Reading substitutions in a minibinder against a hemerythrin domain-containing protein

A glycine, with no side chain to cover its backbone, sits among the charged and nonpolar residues of a helical surface on the target, a hemerythrin domain-containing protein from the Azotobacter group. The design facing it is a 76-residue minibinder that makes contact through two helices. All structures and binding effects described here are computed, and none has been measured.

Target sequence: MNAVELLKHDHEMVKQLFERLGKTTERGVKTREELMRHLHEELMAHTRVEEEIFYPAFRAAGGKQGEILFHEAQEEHRAVEALILPDLEKTDPSSSEFAGRVKVLKDMVEHHIEEEEQEMLPKASELLGEDRLEELGTQMESRKKELKRQLSGERAA

Starting design, the first running best: SAAEELRRLEDKLMQLQADLPVYKKYLKILKRIAKENPPGSSVAKAARDKIPRVKAEIKRTKVAIKAQKAKVKAAK

In silico complex, binder last:
């Protein structure tokens, strides 16, 4: 897959994890814990790959507008990672607060996904060209596999 | 060099100026979620609980922009 296709594929996986979380109840504690672990791994690996590989390549090709979109996308990641996700991850899966916090996270993450797919990704296809997108896709896929292994180990610690 | 330093200061300013709309947008999203859901619902409560932290990020970013503008001006 090229870089844009890989990112869109990741976005669909994250949307599916949110959908599955939304179908759980307060009684489904183990399922909620497993889904949150998967969501954490997918979100962190996805955002790290974007920040390490995709966003810098887009920034370099996109001039002033590329600089603006680069900074906006990075800060959207930081906002989720610093302000929203940690509180949800500390929330008791059997609590009445869990579902509401999942919904807030979902709405913010899917808004970010929607903006990225409507603005940055089409521009990336135009600016980088197919050969560059294939090269980036190879690097991103390799890095994502490594990050997911590391994140699985870090959560066990 | 002086030119290299000015560029770095200007790049930082652009970053901070790009950051501010992100938090303003998230504040609008949180306020909408709180308004569109029953006041006692966990969804509305979760959204309301985040509003002060997002407002703090807006305030911090505005302060940082002001400070960074002064650094850019001093370096010219």
């Amino acid at each position: 897959m090229n870089a844009v296709e890989l990112l869109k594929h990741d976005h669909e996986m994250v949307k599916q994890l949110f959908e599955r979380l939304g179908k759980t109840t307060e009684r489904g504690v183990k399922t909620r814990e497993e889904l949150m672990r998967h969501l954490h791994e997918e979100l962190m690996a996805h955002t790290r790959v974007e920040e390490e590989i995709f966003y810098p390549a887009f920034r370099a090709a996109g001039g002033k507008q590329g600089e603006i979109l680069f900074h906006e996308a990075q800060e959207e990641h930081r906002a989720v990672e610093a302000l929203i996700l940690p509180d949800l991850e500390k929330t008791d899966p059997s609590s009445s607060e869990f579902a509401g916090r999942v919904k807030v996270l979902k709405d913010m993450v899917e808004h970010h996904i929607e903006e990225e797919e409507q603005e940055m990704l089409p521009k990336a296809s135009e600016l980088l060209g197919e050969d560059r997108l294939e090269e980036l896709g190879t690097q991103m896929e390799s890095r994502k596999k490594e990050l997911k292994r590391q994140l699985s180990g870090e959560r066990a610690a | 060099s002086a030119a290299e330093e000015l560029r770095r200061l200007e790049d930082k300013l652009m970053q901070l100026q790009a950051d501010l709309p992100v938090y303003k947008k998230y504040l609008k999203i949180l306020k909408r979620i709180a308004k569109e859901n029953p006041p006692g619902s966990s969804v509305a409560k979760a959204a309301r609980d985040k509003i002060p932290r997002v407002k703090a990020e807006i305030k911090r970013t505005k302060v940082a922009i002001k400070a960074q503008k002064a650094k850019v001006k001093a370096a010219k």

Step 1. Binder Ile29, in helix 1, rests against target His111, while binder Ser42, in helix 2, hydrogen-bonds to the backbone of target Gly100. How is I29Q/S42N predicted to affect recognition of the target?

Result: Predicted recognition suffers greatly, and the starting design stays. The variant cannot be placed reliably on the target, so there are no new contacts to explain the loss, and neither substitution can be blamed alone.

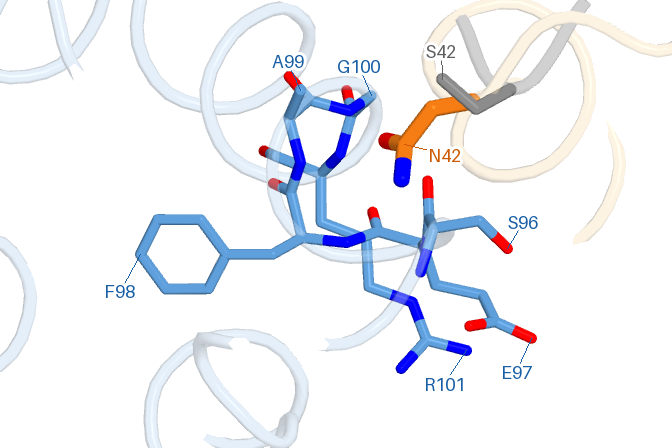
S42N laid onto the earlier pose near target Ser96 and Gly100, with the old side chain gray, the new one orange and target residues blue. In every panel, a dashed line is a polar contact in that particular model; the text follows the consensus of the predictions, so the two can differ.

Step 2. Binder Ala46, in helix 2, lies against target Gly100 and Arg101. Is the A46D variant predicted to bind more tightly or more loosely than the running best?

Result: Far more loosely, by prediction, so it is dropped. Again no reliable pose emerges. A spot so close to the target's backbone probably lacks room for a larger, charged side chain that needs water around it.

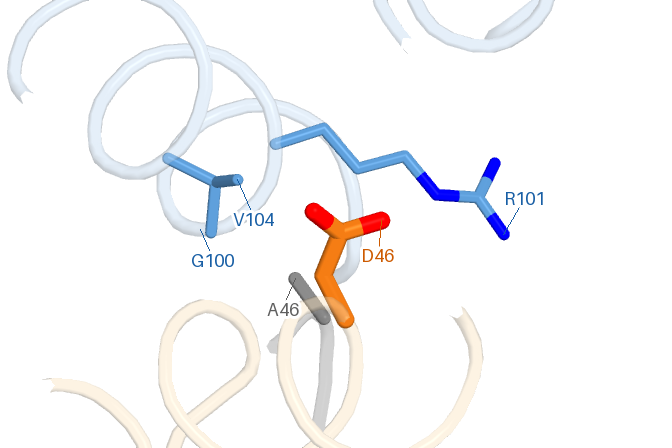
A46D laid onto the earlier pose beside target Gly100, Arg101 and Val104.

Step 3. Binder Asp19, in helix 1, touches target Glu75, which is also negatively charged. What is the expected affinity change for D19R?

Result: An increase is expected, and this variant becomes the running best. Arg19 forms a salt bridge with Glu75 and touches target Arg78 despite their shared positive charge. Nearby, binder Asp11 gains bonds to target Arg59 and His71, while binder Tyr23 loses its hydrogen bond to Glu75, among other shifts. Relief of the repulsion between two acids is a likely reason for the gain.

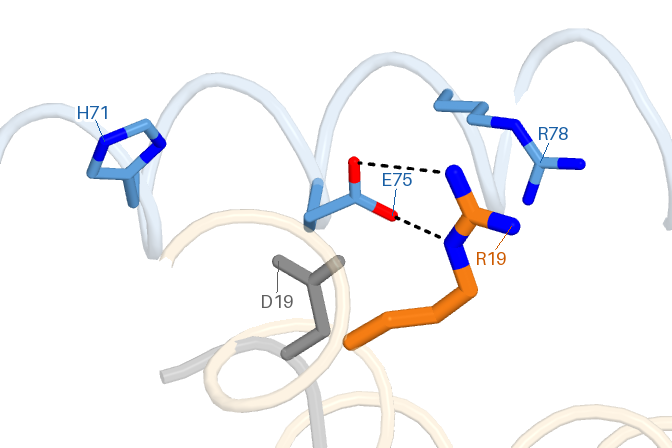
D19R with target His71, Glu75 and Arg78.

Step 4. Binder Ile29 now touches target Met108 and His111. In helix 2, binder Lys50 hydrogen-bonds to the backbone of target Leu83, touches Ile84 and forms a salt bridge with Asp87. Does I29Q/K50Y reduce predicted affinity?

Result: No, predicted affinity seems steady, and the running best stays. Gln29 keeps both neighbours and adds hydrogen bonds to target Asp107, while Tyr50 lies along Leu83 and Ile84 and hydrogen-bonds to Asp87. Tolerance of I29Q here points suspicion at S42N in step 1, although the accompanying changes differ.

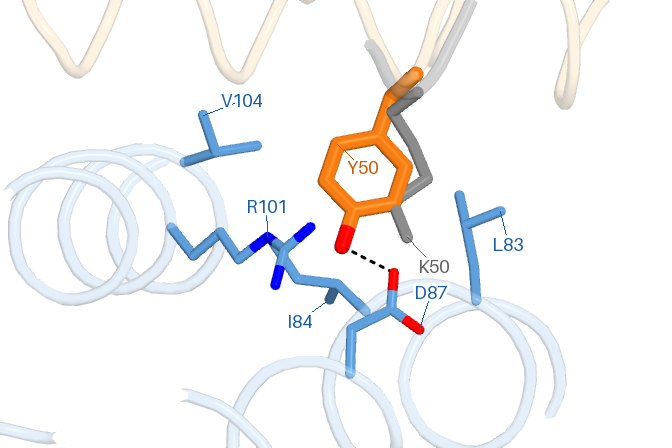
K50Y with target Leu83, Ile84 and Asp87.

Step 5. Binder Asp11, in helix 1, forms a salt bridge with target Arg59 and a hydrogen bond with His71, but sits near the acidic Glu67. What does D11N do to modelled recognition?

Result: Modelled recognition looks essentially the same, so Asp11 stays. Asn11 hydrogen-bonds to both Arg59 and His71. Removing the charge may give up an attraction and a repulsion of similar weight.

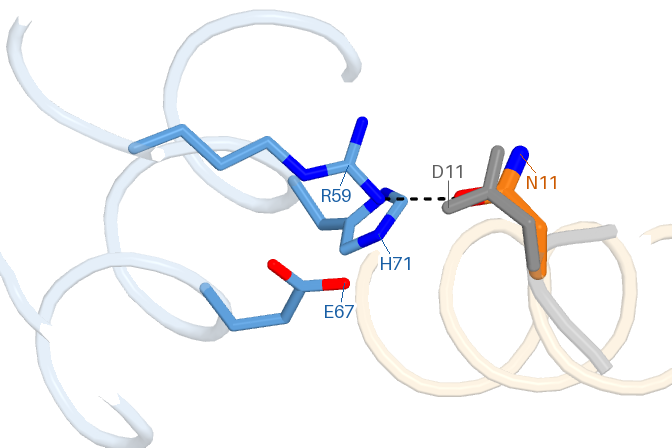
D11N with target Arg59, Glu67 and His71.

Step 6. Binder Ile29 sits against target Met108 and His111. Is the I29P variant expected to bind more tightly or more loosely than the running best?

Result: Looser binding is expected, and Ile29 stays. Pro29 makes no lasting contact with the target, and binder Tyr26 loses touch with target Val80, although binder Arg53 gains a salt bridge to target Asp87. Unlike isoleucine or glutamine, proline probably falls short of this surface, and its lack of a backbone amide hydrogen may disturb the helix.

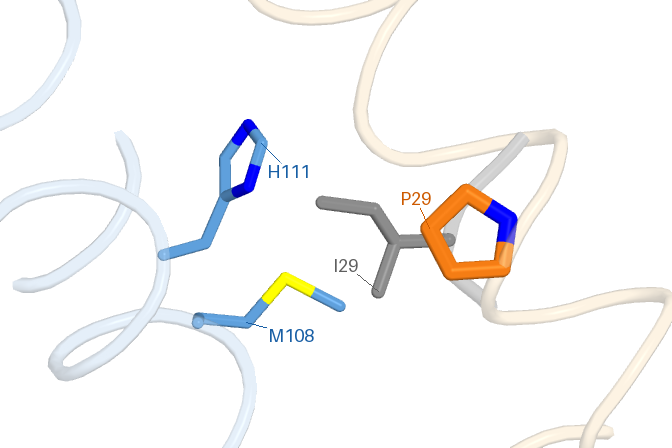
I29P with target Met108 and His111.

Step 7. Binder Gln15, in helix 1, touches target Glu75 and hydrogen-bonds to it. What affinity change is expected for Q15Y?

Result: A decrease is expected, so Gln15 stays. Tyr15 keeps both interactions, but binder Asp11 loses its hydrogen bond to target His71, and binder Arg19 parts from target Arg78. The bulky ring may unsettle its neighbours, though the contacts offer no clear explanation.

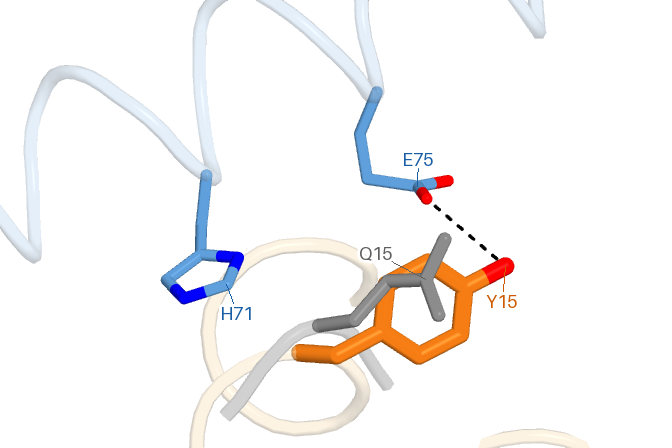
Q15Y with target His71 and Glu75.

Step 8. Binder Tyr26, in helix 1, hydrogen-bonds to the backbone of target Glu76 and covers Ala79, Val80 and Met108. Binder Lys50 engages target Leu83, Ile84 and Asp87. Does Y26N/K50H reduce computed affinity?

Result: No, computed affinity seems steady, and neither substitution is kept. Asn26 touches only Met108, while His50 touches Ile84 and hydrogen-bonds to Asp87. Binder Arg53 leaves Leu83 and gains a salt bridge with Asp87. That may offset the losses, or the tyrosine may contribute less than its contacts suggest.

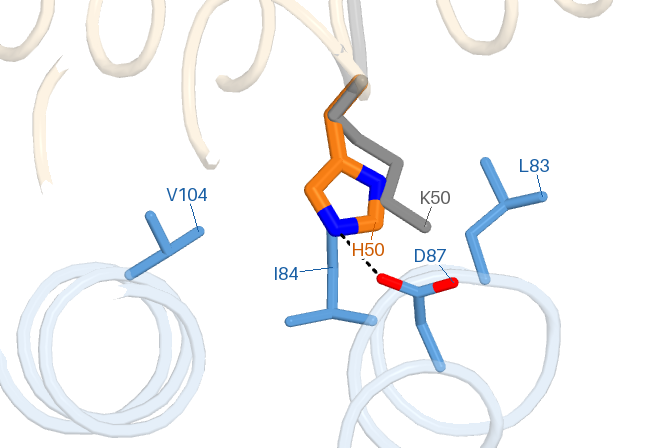
K50H with target Leu83, Ile84 and Asp87.

Step 9. Binder Ile33, in helix 1, touches target Asp107. How does I33L affect predicted recognition?

Result: Predicted recognition improves, and I33L joins D19R in the running best. Leu33 reaches target Lys103 and Val104 as well as Asp107, and binder Leu30 also meets Val104. Leucine branches farther from the backbone than isoleucine, which probably suits both the helix and the nonpolar surface around Val104.

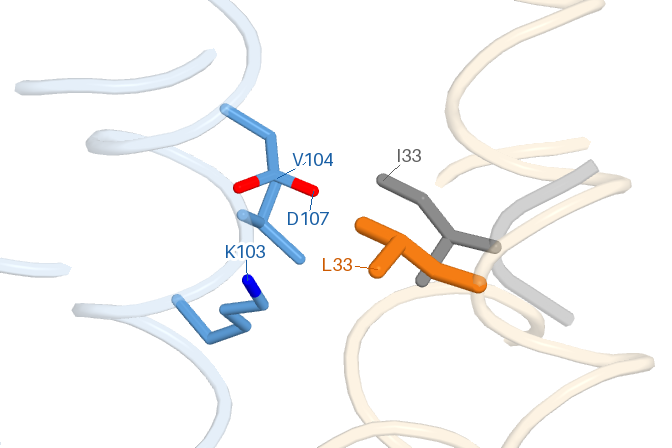
I33L with target Lys103, Val104 and Asp107.

Step 10. Binder Arg19 forms a salt bridge with target Glu75 and lies against Arg78. Is the R19Q variant modelled to bind more tightly or more loosely than the running best?

Result: Neither; it is predicted to bind about as well, and Arg19 stays. Gln19 touches Glu75 and hydrogen-bonds to it. Since a neutral residue serves, the gain in step 3 probably owes more to removing the acid than to adding a positive charge.

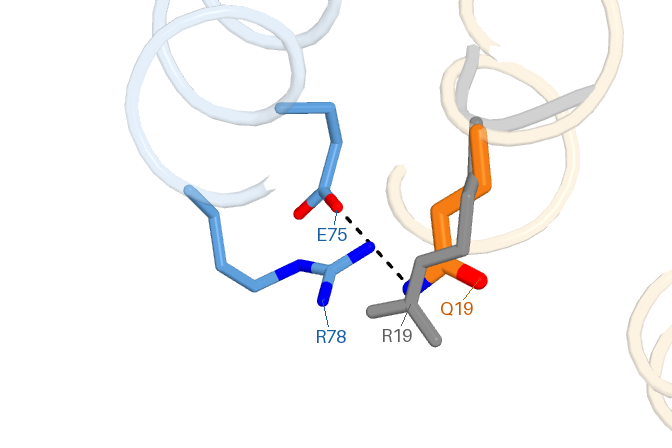
R19Q with target Glu75 and Arg78.

Step 11. Binder Arg32, in helix 1, forms a salt bridge with target Asp107. What is the expected affinity change for R32Q?

Result: None to speak of is predicted, and Arg32 stays. Gln32 has no persistent contact with the target. The bridge seems to be worth little, as is common for ion pairs that compete with water.

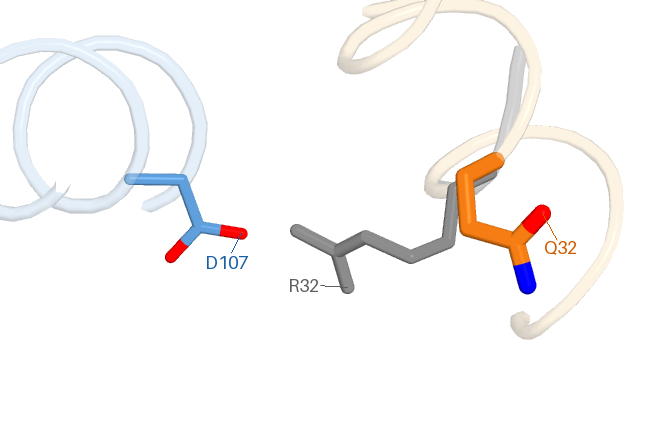
R32Q with target Asp107.

Step 12. Binder Pro21, in helix 1, makes no consistent target contact. Binder Tyr26 meets target Ala79, Val80, Met108 and the Glu76 backbone. Does P21K/Y26M reduce predicted affinity?

Result: No, predicted affinity seems to increase, and both substitutions enter the running best. Lys21 touches target Glu72 and forms a salt bridge with it. Met26 gives up the backbone hydrogen bond and settles against target Ala79, Ile84 and Met108. Removing a proline from the helix, reaching Glu72 and fitting a flexible side chain to a nonpolar patch could all help, but their shares cannot be separated.

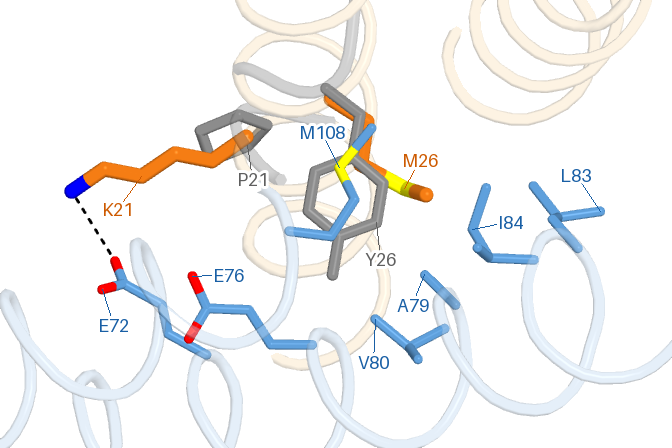
P21K/Y26M with target Glu72, Ala79, Ile84 and Met108.

Step 13. In helix 1, binder Val22 touches target Glu75 and Glu76, and binder Leu30 touches target Met108. What effect does V22I/L30Q have on computed recognition?

Result: Computed recognition looks essentially unchanged, and the running best stays. Ile22 adds contact with target Glu72, whereas Gln30 only grazes target Val104 and Met108. Small gains and losses, here and nearby, may cancel.

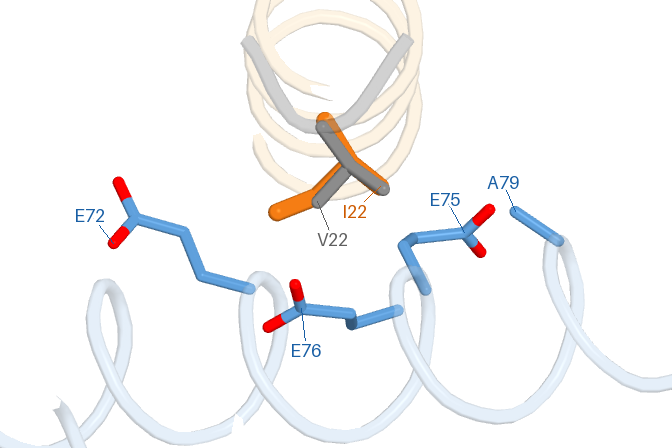
V22I with target Glu72, Glu75 and Glu76.

Step 14. Binder Met14, in helix 1, lies across target Glu67, Ile68 and His71. Is the I14-bearing variant, M14I, predicted to bind more tightly or more loosely than the running best?

Result: Neither; modelled binding is about as good, and Met14 stays. Ile14 loses Glu67 but keeps Ile68 and His71, which may be the contacts that matter for a nonpolar side chain here.

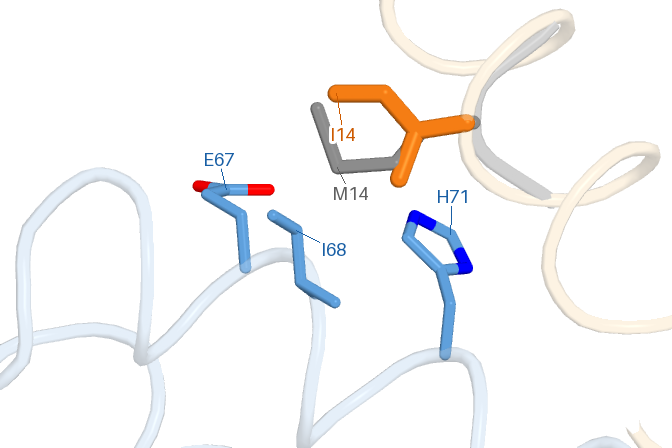
M14I with target Glu67, Ile68 and His71.

Step 15. Binder Met14 still spans target Glu67, Ile68 and His71. Binder Tyr23, in helix 1, hydrogen-bonds to target Arg78 and rests on Ala79 and Leu83. What affinity change is expected for M14V/Y23F?

Result: Hardly any is expected, and neither substitution is kept. Val14 retains Ile68 and His71, and Phe23 retains Ala79 and Leu83. The ring at position 23 appears to serve without the hydroxyl and its hydrogen bond.

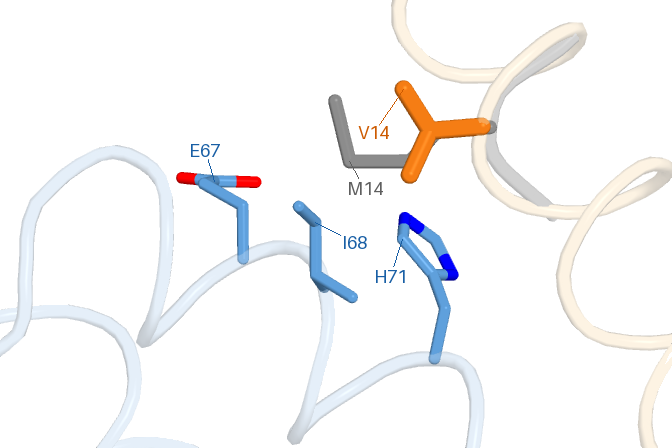
M14V with target Glu67, Ile68 and His71.

Step 16. Binder Asp11 bonds to target Arg59 and His71, close to Glu67. Does D11T reduce modelled affinity?

Result: No, modelled affinity seems steady, and Asp11 stays. Thr11 merely brushes those residues. Together with D11N, this suggests that the polar bonds at this end of the interface bring little net benefit.

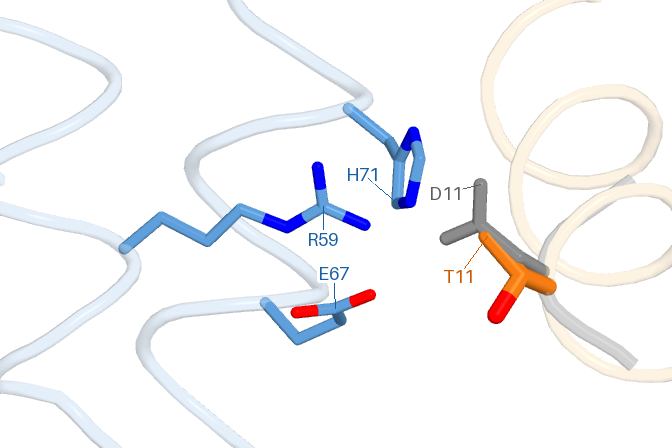
D11T with target Arg59, Glu67 and His71.

Step 17. Binder Arg19 pairs with target Glu75 and touches Arg78, while binder Lys21 pairs with target Glu72. How is R19A/K21F predicted to affect recognition?

Result: Predicted recognition looks much the same, and the running best stays. Both salt bridges disappear, yet Ala19 still touches Glu75, Phe21 lies on Glu72, and binder Met26 gains contact with target Leu83. Neither positive charge seems essential, though the new packing may partly compensate.

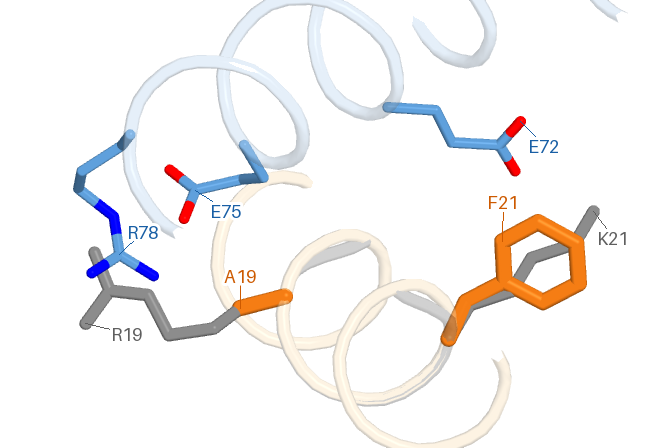
R19A/K21F with target Glu72, Glu75 and Arg78.

The best design overall is the one from step 12, carrying D19R/P21K/Y26M/I33L. It is predicted to bind far better than the starting design, and its interface is modelled with confidence.

Final design: SAAEELRRLEDKLMQLQARLKVYKKMLKILKRLAKENPPGSSVAKAARDKIPRVKAEIKRTKVAIKAQKAKVKAAK

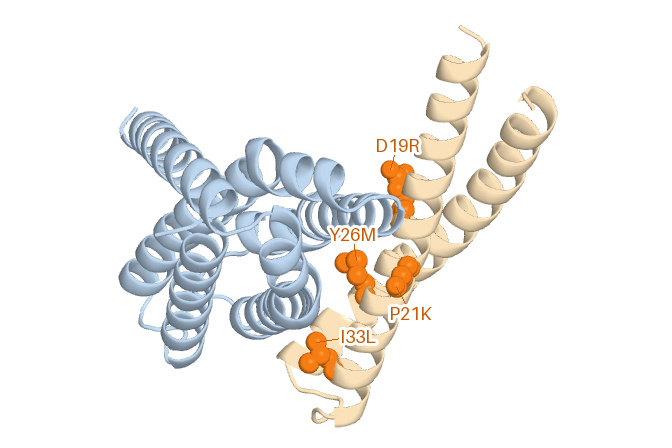
The whole final complex, with the target pale blue, the binder pale orange and the side chains that differ from the start as orange spheres.

Against this target, the predictions favor a helix 1 that lays nonpolar side chains across the middle of the site. Leucine is preferred to isoleucine at binder position 33, facing target Lys103, Val104 and Asp107. Binder Met26, favored together with Lys21, covers target Ala79, Ile84 and Met108. Position 29 suits a side chain that reaches target Met108 and His111, position 23 takes either aromatic ring tried, and position 14 accepts methionine, isoleucine or valine. Opposite target Glu75, position 19 does well with a neutral or positive residue. The salt bridges from binder positions 11, 19, 21, 32 and 50 all appear replaceable.

On helix 2, the predictions favor small residues against target Gly100: alanine at binder position 46 and, less certainly, serine at 42. They argue against aspartate at binder positions 19 and 46, tyrosine at 15, and proline at 29 and perhaps at 21.